# Side-chain replacements in a minibinder against a bacterial DUF4065 protein

The starting design is a helical minibinder of 89 residues, set against a bacterial DUF4065 domain-containing protein. All structures and binding outcomes described here come from computational prediction, not from measurement.

Target sequence: MDDVLSVAACALCELGCAATMKLQKTVYYAQAYHLAKYKEPLFSERIEAWVNGPVVPDLFEKHRGKFVVEANFLDEYSKDVSQDAAYVVSHVVACVKDMSGAELSGLVRSECPWLEARKGCVPTMRHGGEITISSIYEYYSSAPAGHPVFAA

Starting binder sequence: MDKLERLLDKLADELLEAAEENEEKFEKKMKKVVLKLMSEMGVDNEKIFKEIIKEFEMLKKFHGLKYKDLNEDNFRNQLKFAIMILEKA

A model of the two together, with the target as the first chain:
């Protein structure tokens, strides 16, 4: 299991200059892909169902208030992650590289893990509940055909 | 480029001043600033203009921001995000 900031640093290096909303969704899909492929979480840090999709609050604190960050923004964090983590990050980045943060936000908000964690929230509520590892695993282990990250 | 960096400094200052006055003035200034940035980069496309404004609204909500709480560096960063969109146009 790897630190979420190290995972994000690896992802940002490969994304290049990136919208912070896209960085967050990329990290979310890295967790989801790792869970689906290896049946173990990539990182243990909490994920929450925010109004625009899943967010890792520990990562958000590093880019709070920034719409865009440069590729080196997280260089103070080690990129020495496991071989499996490096593979997952590279796979997910390649899958989403041509999608905007808004497109990714729309996609993740149509998926059960986010929807379940938003139950009881008014649509405009900025923060929702936790998106649990089990809910992520259950949904993405049988992700629908044609998904940009989980294509059959 | 030094010219684009000076433009970003100027435009960020204009947004900061407008944000200190009132929301109506800020909204008008934001649209003018985005159009000026688009002209500088040689982009004349109403759909891209609307995309930038929509993305700004989504990111403001994502970050839980009110424009009156932003400083010059925040506005410069917002304009850099617009440039990222324009470079892909």
């Amino acid at each position: 299991m790897d630190d979420v900031l190290s995972v994000a640093a690896c992802a940002l290096c490969e994304l290049g200059c990136a919208a912070t909303m896209k960085l967050q969704k990329t990290v979310y899909y890295a967790q989801a892909y790792h869970l689906a492929k290896y049946k173990e979480p990539l990182f243990s840090e909490r994920i929450e169902a925010w109004v625009n999709g899943p967010v890792v609050p520990d990562l958000f604190e590093k880019h709070r208030g920034k719409f865009v960050v440069e590729a080196n923004f997280l260089d103070e964090y080690s990129k020495d992650v496991s071989q499996d983590a490096a593979y997952v990050v590279s796979h997910v980045v390649a899958c989403v590289k041509d999608m905007s943060g808004a497109e990714l936000s729309g996609l993740v908000r149509s998926e059960c893990p986010w929807l379940e964690a938003r139950k009881g929230c008014v649509p405009t509520m900025r923060h929702g509940g936790e998106i649990t590892i089990s809910s992520i695993y259950e949904y993405y282990s049988s992700a629908p055909a044609g998904h940009p990250v989980f294509a059959a | 480029m030094d010219k684009l960096e000076r433009l970003l400094d100027k435009l960020a200052d204009e947004l900061l001043e407008a944000a200190e006055e009132n929301e109506e003035k800020f909204e008008k200034k934001m649209k003018k600033v985005v159009l000026k940035l688009m002209s500088e980069m040689g982009v004349d496309n109403e759909k891209i203009f609307k995309e930038i404004i929509k993305e700004f609204e989504m990111l403001k909500k994502f970050h839980g921001l009110k424009y009156k709480d932003l400083n010059e560096d925040n506005f410069r960063n917002q304009l850099k995000f617009a440039i990222m969109i324009l470079e892909k146009a």

The binder meets the target mainly through its third and fourth helices. On helix 3, M58, L59 and F62 lie against target M21, while binder H63 reaches target T20 and the loop from G65 to F67. On helix 4, N77, Q78, F81 and M84 follow target residues K66 to V68 and C17 to A19. Each step makes one replacement in the parent, the best design so far.

Step 1. N77E is predicted to be severely damaging. In the parent, N77 rests against target K66 and hydrogen-bonds to the backbone of F67 and V68. Glutamate is longer, charged and unable to donate a hydrogen bond, which may make it a poor partner for this backbone. The variant has no reliable bound pose, and N77 stays.

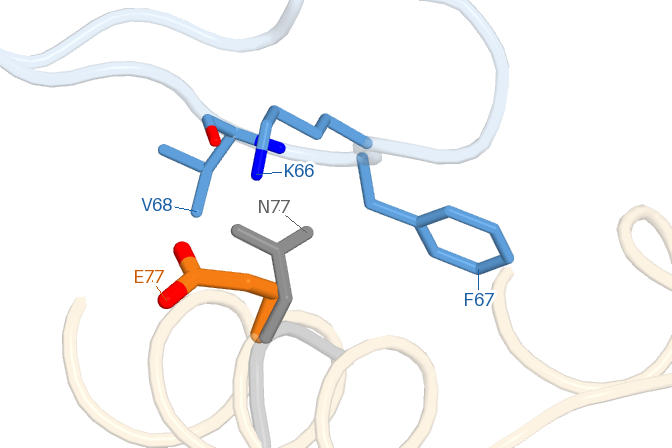
N77E overlaid on the parent's pose near target K66, F67 and V68, with the old side chain gray, the new one orange and target residues blue. Here and below, any dashes link polar atoms that lie close in one sampled model; some don't hold up in repeat predictions, and the text doesn't count them.

Step 2. With E55P, the binder is predicted to bind far more weakly. E55 only grazes target M21, S100 and A102, but it lies within helix 3. Proline lacks the backbone NH that a helix needs and may distort this one. No dependable pose emerges, and the parent is kept.

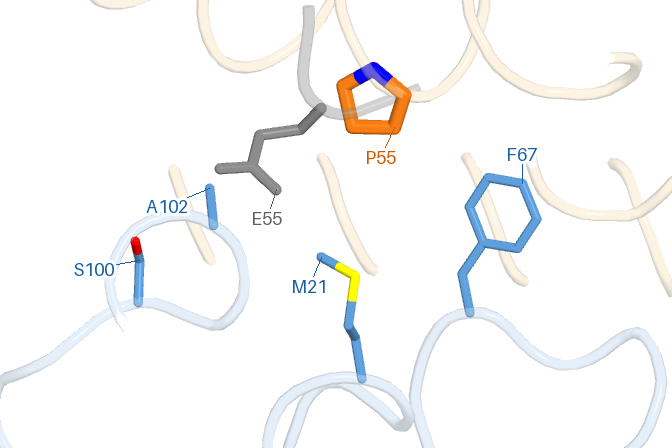
E55P overlaid on the parent's pose near target M21, S100 and A102.

Step 3. F62L is predicted to do heavy damage. The binder's phenylalanine sits among target T20, M21, V55, F60 and H63, and its backbone hydrogen-bonds to R126. Leucine is also hydrophobic, but its shorter, forked shape may fit this pocket badly. The variant cannot be placed with confidence and is dropped.

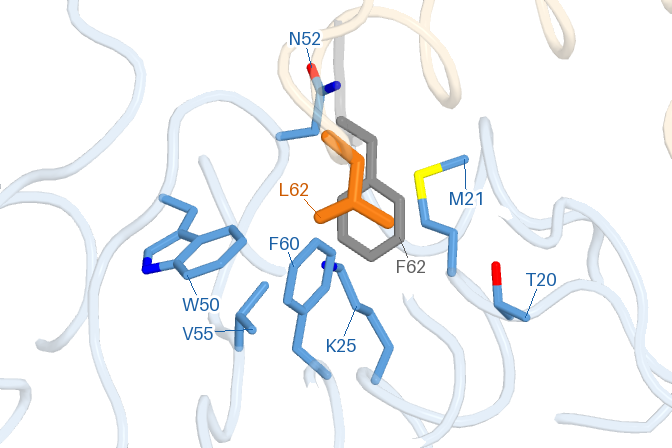
F62L with target T20, M21, V55 and F60.

Step 4. Binding is predicted to be much weaker with M84A. The methionine on helix 4 covers target C17, A18, A19 and V68, a patch that alanine's lone methyl group is probably too small to reach. The bound arrangement becomes uncertain, so M84 remains.

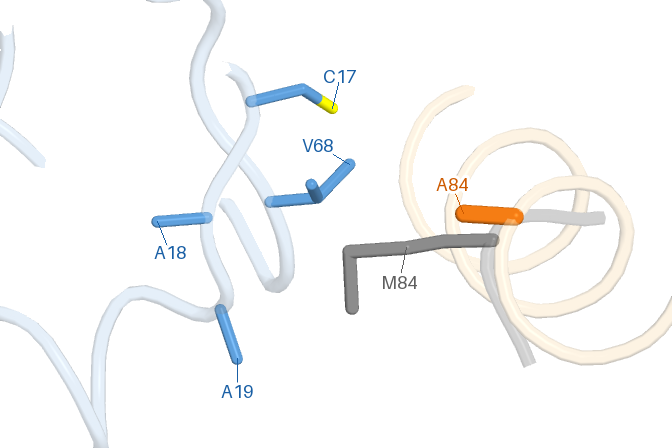
M84A overlaid on the parent's pose beside target C17, A18, A19 and V68.

Step 5. K61T is predicted to be advantageous. Lysine and threonine make the same hydrogen bond to target R126 through the binder's backbone, and nearby, binder H63 gains contact with the target's own H63. Removing a positive charge near an arginine may help, although the contacts do not establish the cause. This variant becomes the parent.

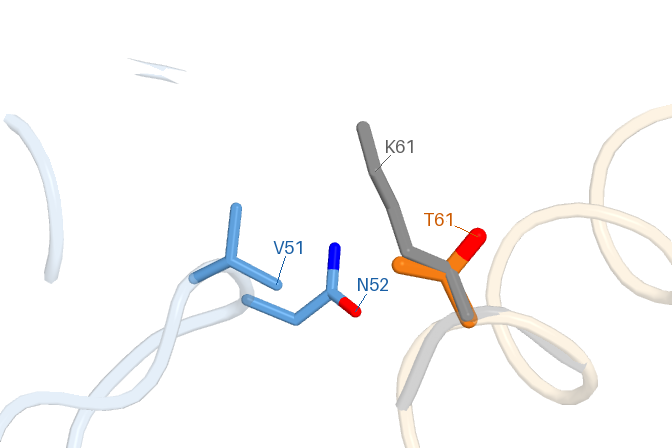
K61T near target V51 and N52.

Step 6. The H63L variant is predicted to bind more tightly. The binder's histidine hydrogen-bonds to target T20 and the backbone of G65 and K66. Leucine gives up those bonds but still packs against F60, K66 and F67, suggesting that this partly aromatic surface suits a nonpolar side chain. Elsewhere, binder E55 settles against target A102 and bonds to its backbone, while binder K60 gains contact with target F67 and F81 loses it. L63 is carried forward.

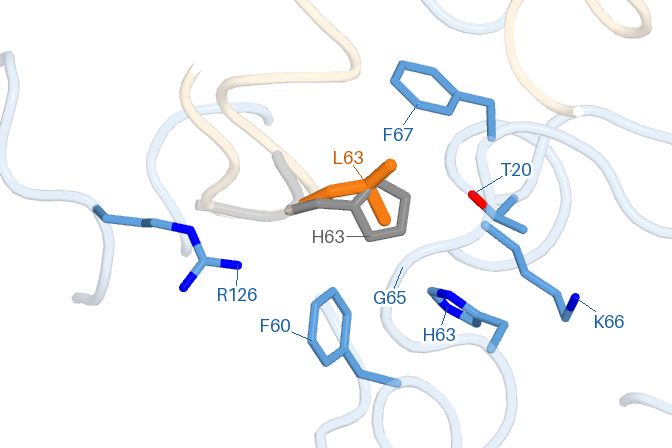
H63L with target T20, F60, G65, K66 and F67.

Step 7. K88E is predicted to be strongly damaging. Binder K88 lies close to target K22, so reversing its charge might seem to turn repulsion into attraction. Yet no credible pose results, and the parent's contacts do not explain why. The lysine stays.

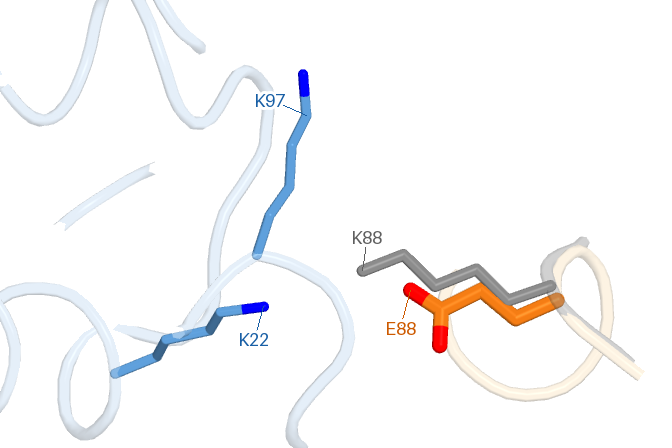
K88E near target K22 and K97.

Step 8. K88R is predicted to be tolerated, with no clear gain. Arginine keeps a positive charge beside target K22, though binder E55 loses its contacts with A102. Taken with the glutamate result, this suggests that position 88 prefers a basic residue despite its like-charged neighbor. The parent is unchanged.

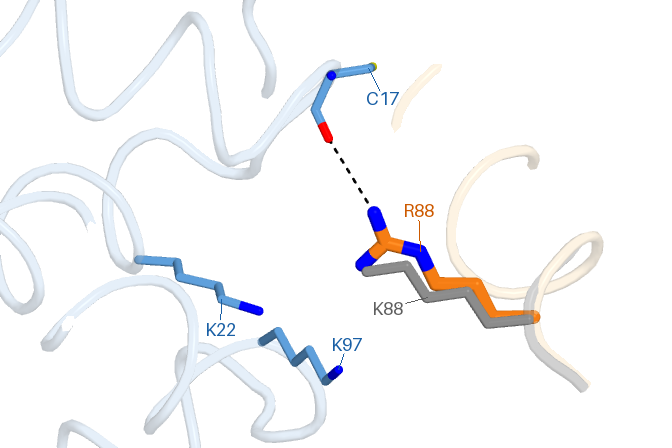
K88R near target C17, K22 and K97.

Step 9. E55I is predicted to bind far more weakly. In the current parent, E55 hydrogen-bonds to target S100 and to the backbone of A102, against which it also packs. Isoleucine's side chain can make neither bond, a plausible reason why the variant finds no convincing pose. It is set aside.

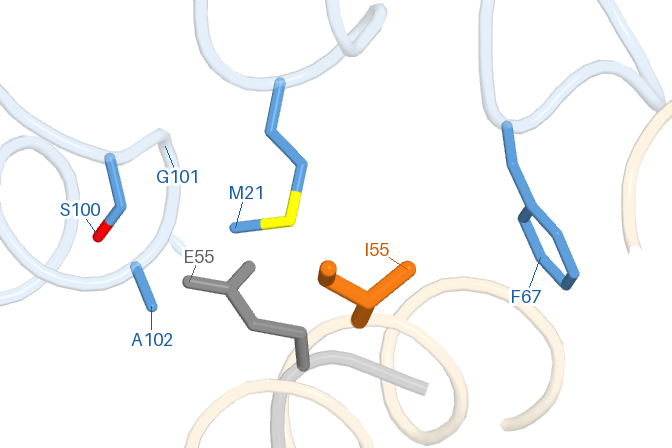
E55I with target S100, G101 and A102.

Step 10. E55S is also predicted to be very damaging. Serine loses the bonds to target S100 and A102 and touches F67 instead. Contacts shift along helix 3: M58 leaves target A102 and loses its backbone bond to N52, while M58 and F62 meet target F67. Polarity alone seems insufficient, and glutamate's reach or charge may hold the helix in position. E55 is retained.

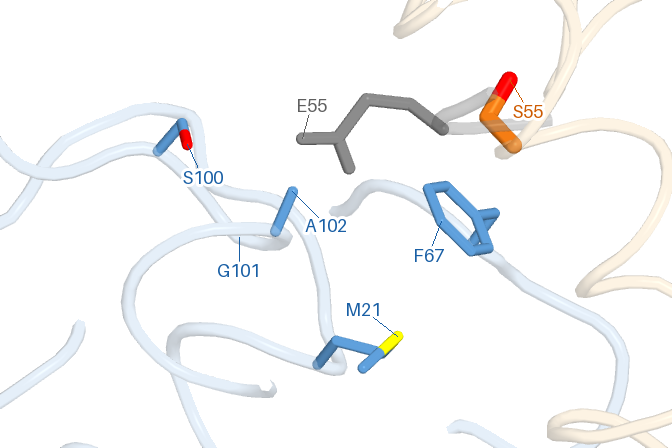
E55S with target M21, F67, S100 and A102.

Step 11. A large predicted loss of binding follows F62N. Asparagine preserves the backbone bond to target R126 but loses the ring's packing against T20, M21, Q24, V55, F60 and H63. A small polar amide probably leaves this largely hydrophobic pocket unfilled. The parent stands.

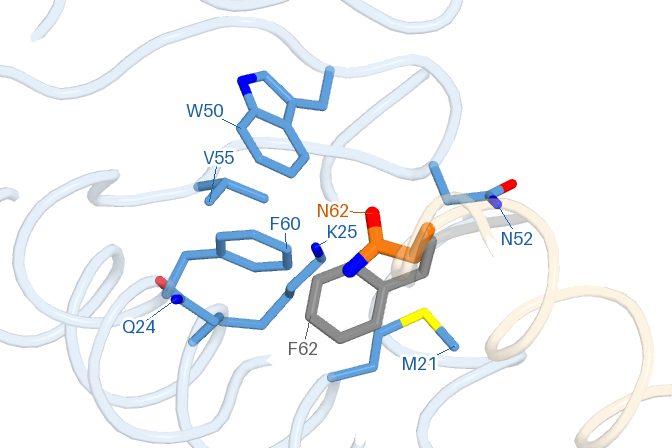
F62N with target M21, Q24, V55 and F60.

Step 12. F62M is predicted to be advantageous. Methionine keeps the packing against target T20, M21 and V55 and the backbone bond to R126, while giving up Q24, F60 and H63. Binder F81 regains target F67, although K60 leaves it and L63 loses its backbone bond to R126. Since phenylalanine fares better than leucine or asparagine, the pocket seems to need nonpolar reach, which flexible methionine may supply more comfortably. This variant is the new parent.

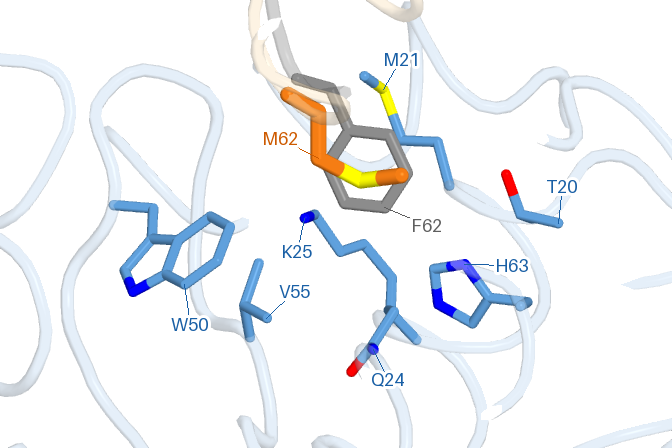
F62M with target T20, M21, Q24, V55 and H63.

Step 13. M84H is predicted to be tolerated, leaving binding about the same. Methionine here touches target C17, A18 and A19, whereas histidine touches C17 and V68. Given the predicted loss with alanine, bulk may matter more than exact chemistry at this position. M84 is kept.

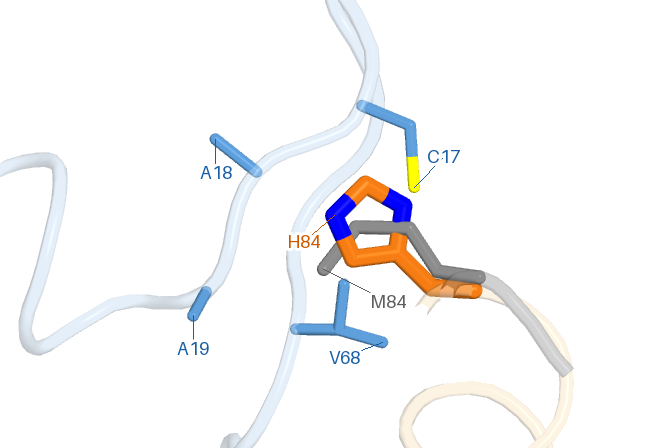
M84H beside target C17, A18, A19 and V68.

Step 14. The E51K variant is predicted to bind more weakly. Either side chain merely brushes target S100 from helix 3, while at target F67, binder K60 gains contact and L65 loses it. The charge reversal might disturb the helix or its approach to the target, but the contacts offer no clear explanation. E51 stays.

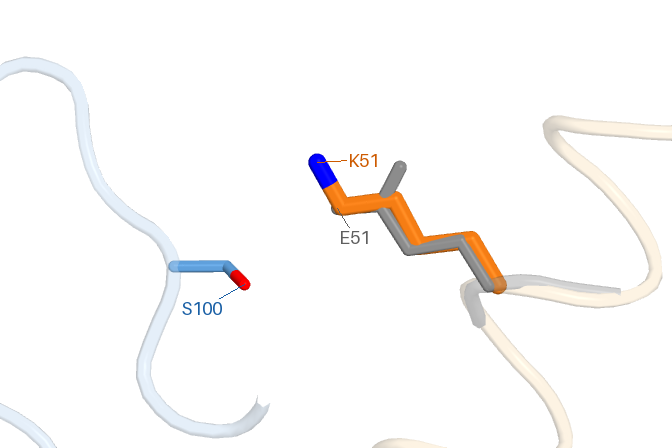
E51K near target S100.

Step 15. For M58V, the predicted effect is roughly neutral. Valine keeps contact with target A102 but loses methionine's contacts with M21 and N52. Binder K54 now meets target A102, and E55 packs against G101 and bonds to its backbone, which may compensate. The parent keeps M58.

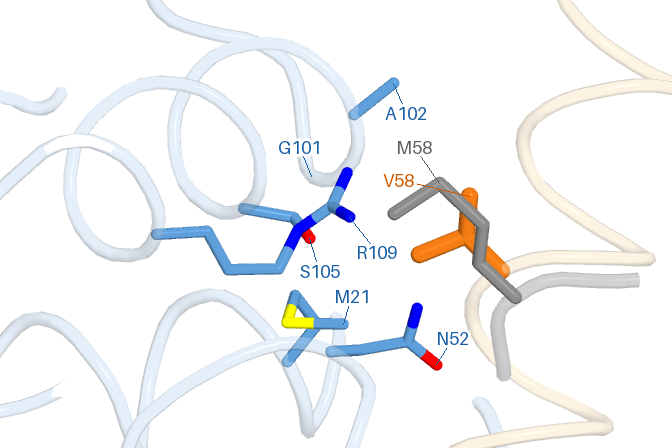
M58V with target M21, N52, G101 and A102.

Step 16. N77S is predicted to weaken binding greatly. Serine still hydrogen-bonds to the backbone of target F67 and V68, but it packs against F67 in place of K66. Further along helix 4, F81 loses target F67 and M84 loses A19. With both serine and glutamate faring poorly, asparagine's particular length and amide group may be what positions this helix. N77 is retained.

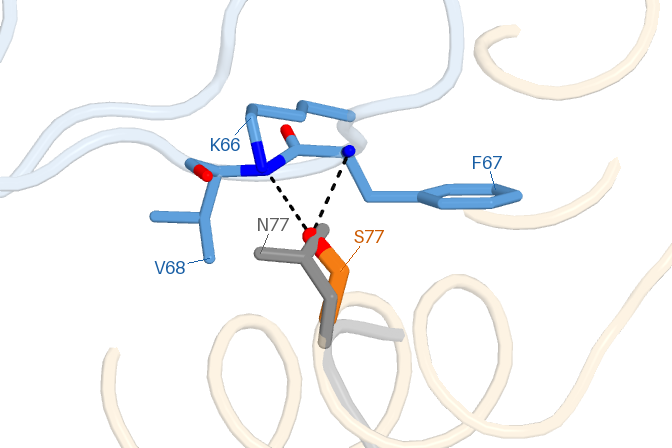
N77S with target K66, F67 and V68.

Step 17. Q78L is predicted to be damaging. Leucine, like glutamine, lies against target F67. Binder L70 gains contact with F67 and M84 with V68, but N77 loses its packing on target K66. That disturbance may outweigh the added hydrophobic contact. The replacement is not adopted.

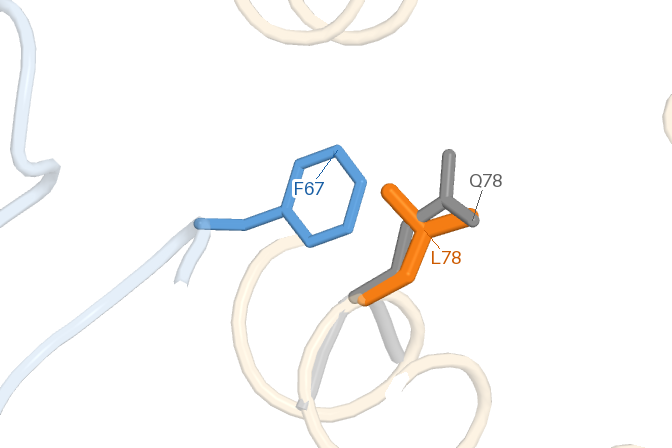
Q78L beside target F67.

Step 18. With E40N, the binder is predicted to bind more weakly. Neither residue at this helix 2 position makes lasting contact with the target, and the only contact change is that binder K60 meets target F67. The effect is presumably indirect, perhaps because asparagine favors helices less than glutamate does. The parent is kept.

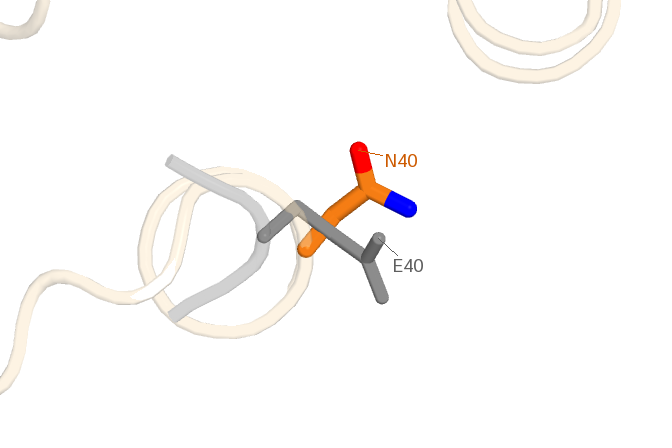
E40N, with no target residue near enough to be drawn.

The best design overall is the parent from step 12, carrying K61T, H63L and F62M. It is predicted to bind far more tightly than the starting design, with a confidently modelled interface.

Final binder sequence: MDKLERLLDKLADELLEAAEENEEKFEKKMKKVVLKLMSEMGVDNEKIFKEIIKEFEMLKTMLGLKYKDLNEDNFRNQLKFAIMILEKA

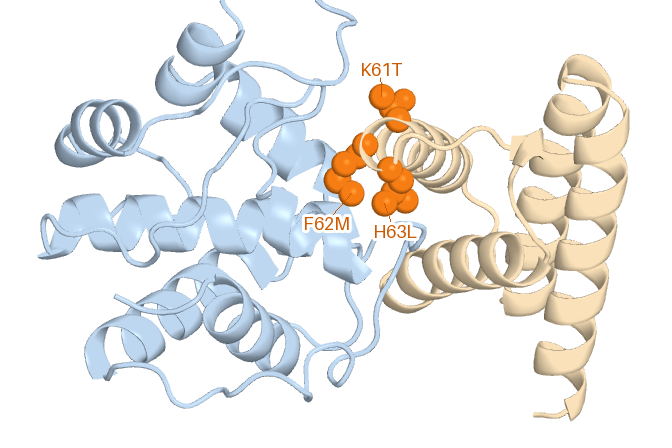
The final complex, with the target pale blue, the binder pale orange and side chains that differ from the start as orange spheres.

On binder helix 3, the predictions favor glutamate at 55 for hydrogen bonds to target S100 and A102, threonine over lysine at 61, methionine at 62 against target T20, M21 and V55, and leucine at 63 against target K66 and F67. Position 58 accepts methionine or valine. On helix 4, they favor asparagine at 77 for the target's F67 and V68 backbone, glutamine over leucine at 78, a bulky residue at 84 near target C17, and lysine or arginine at 88.

Binder L59, L65 and F81 also pack around target F67, N74 bonds to the backbone of target G65, and K80 forms a salt bridge with target E70, though none of these positions is varied here. The predictions disfavor proline, isoleucine or serine at 55, leucine or asparagine at 62, glutamate or serine at 77, alanine at 84 and glutamate at 88. They also favor keeping the binder's E40 and E51, even though these scarcely meet the target, if at all.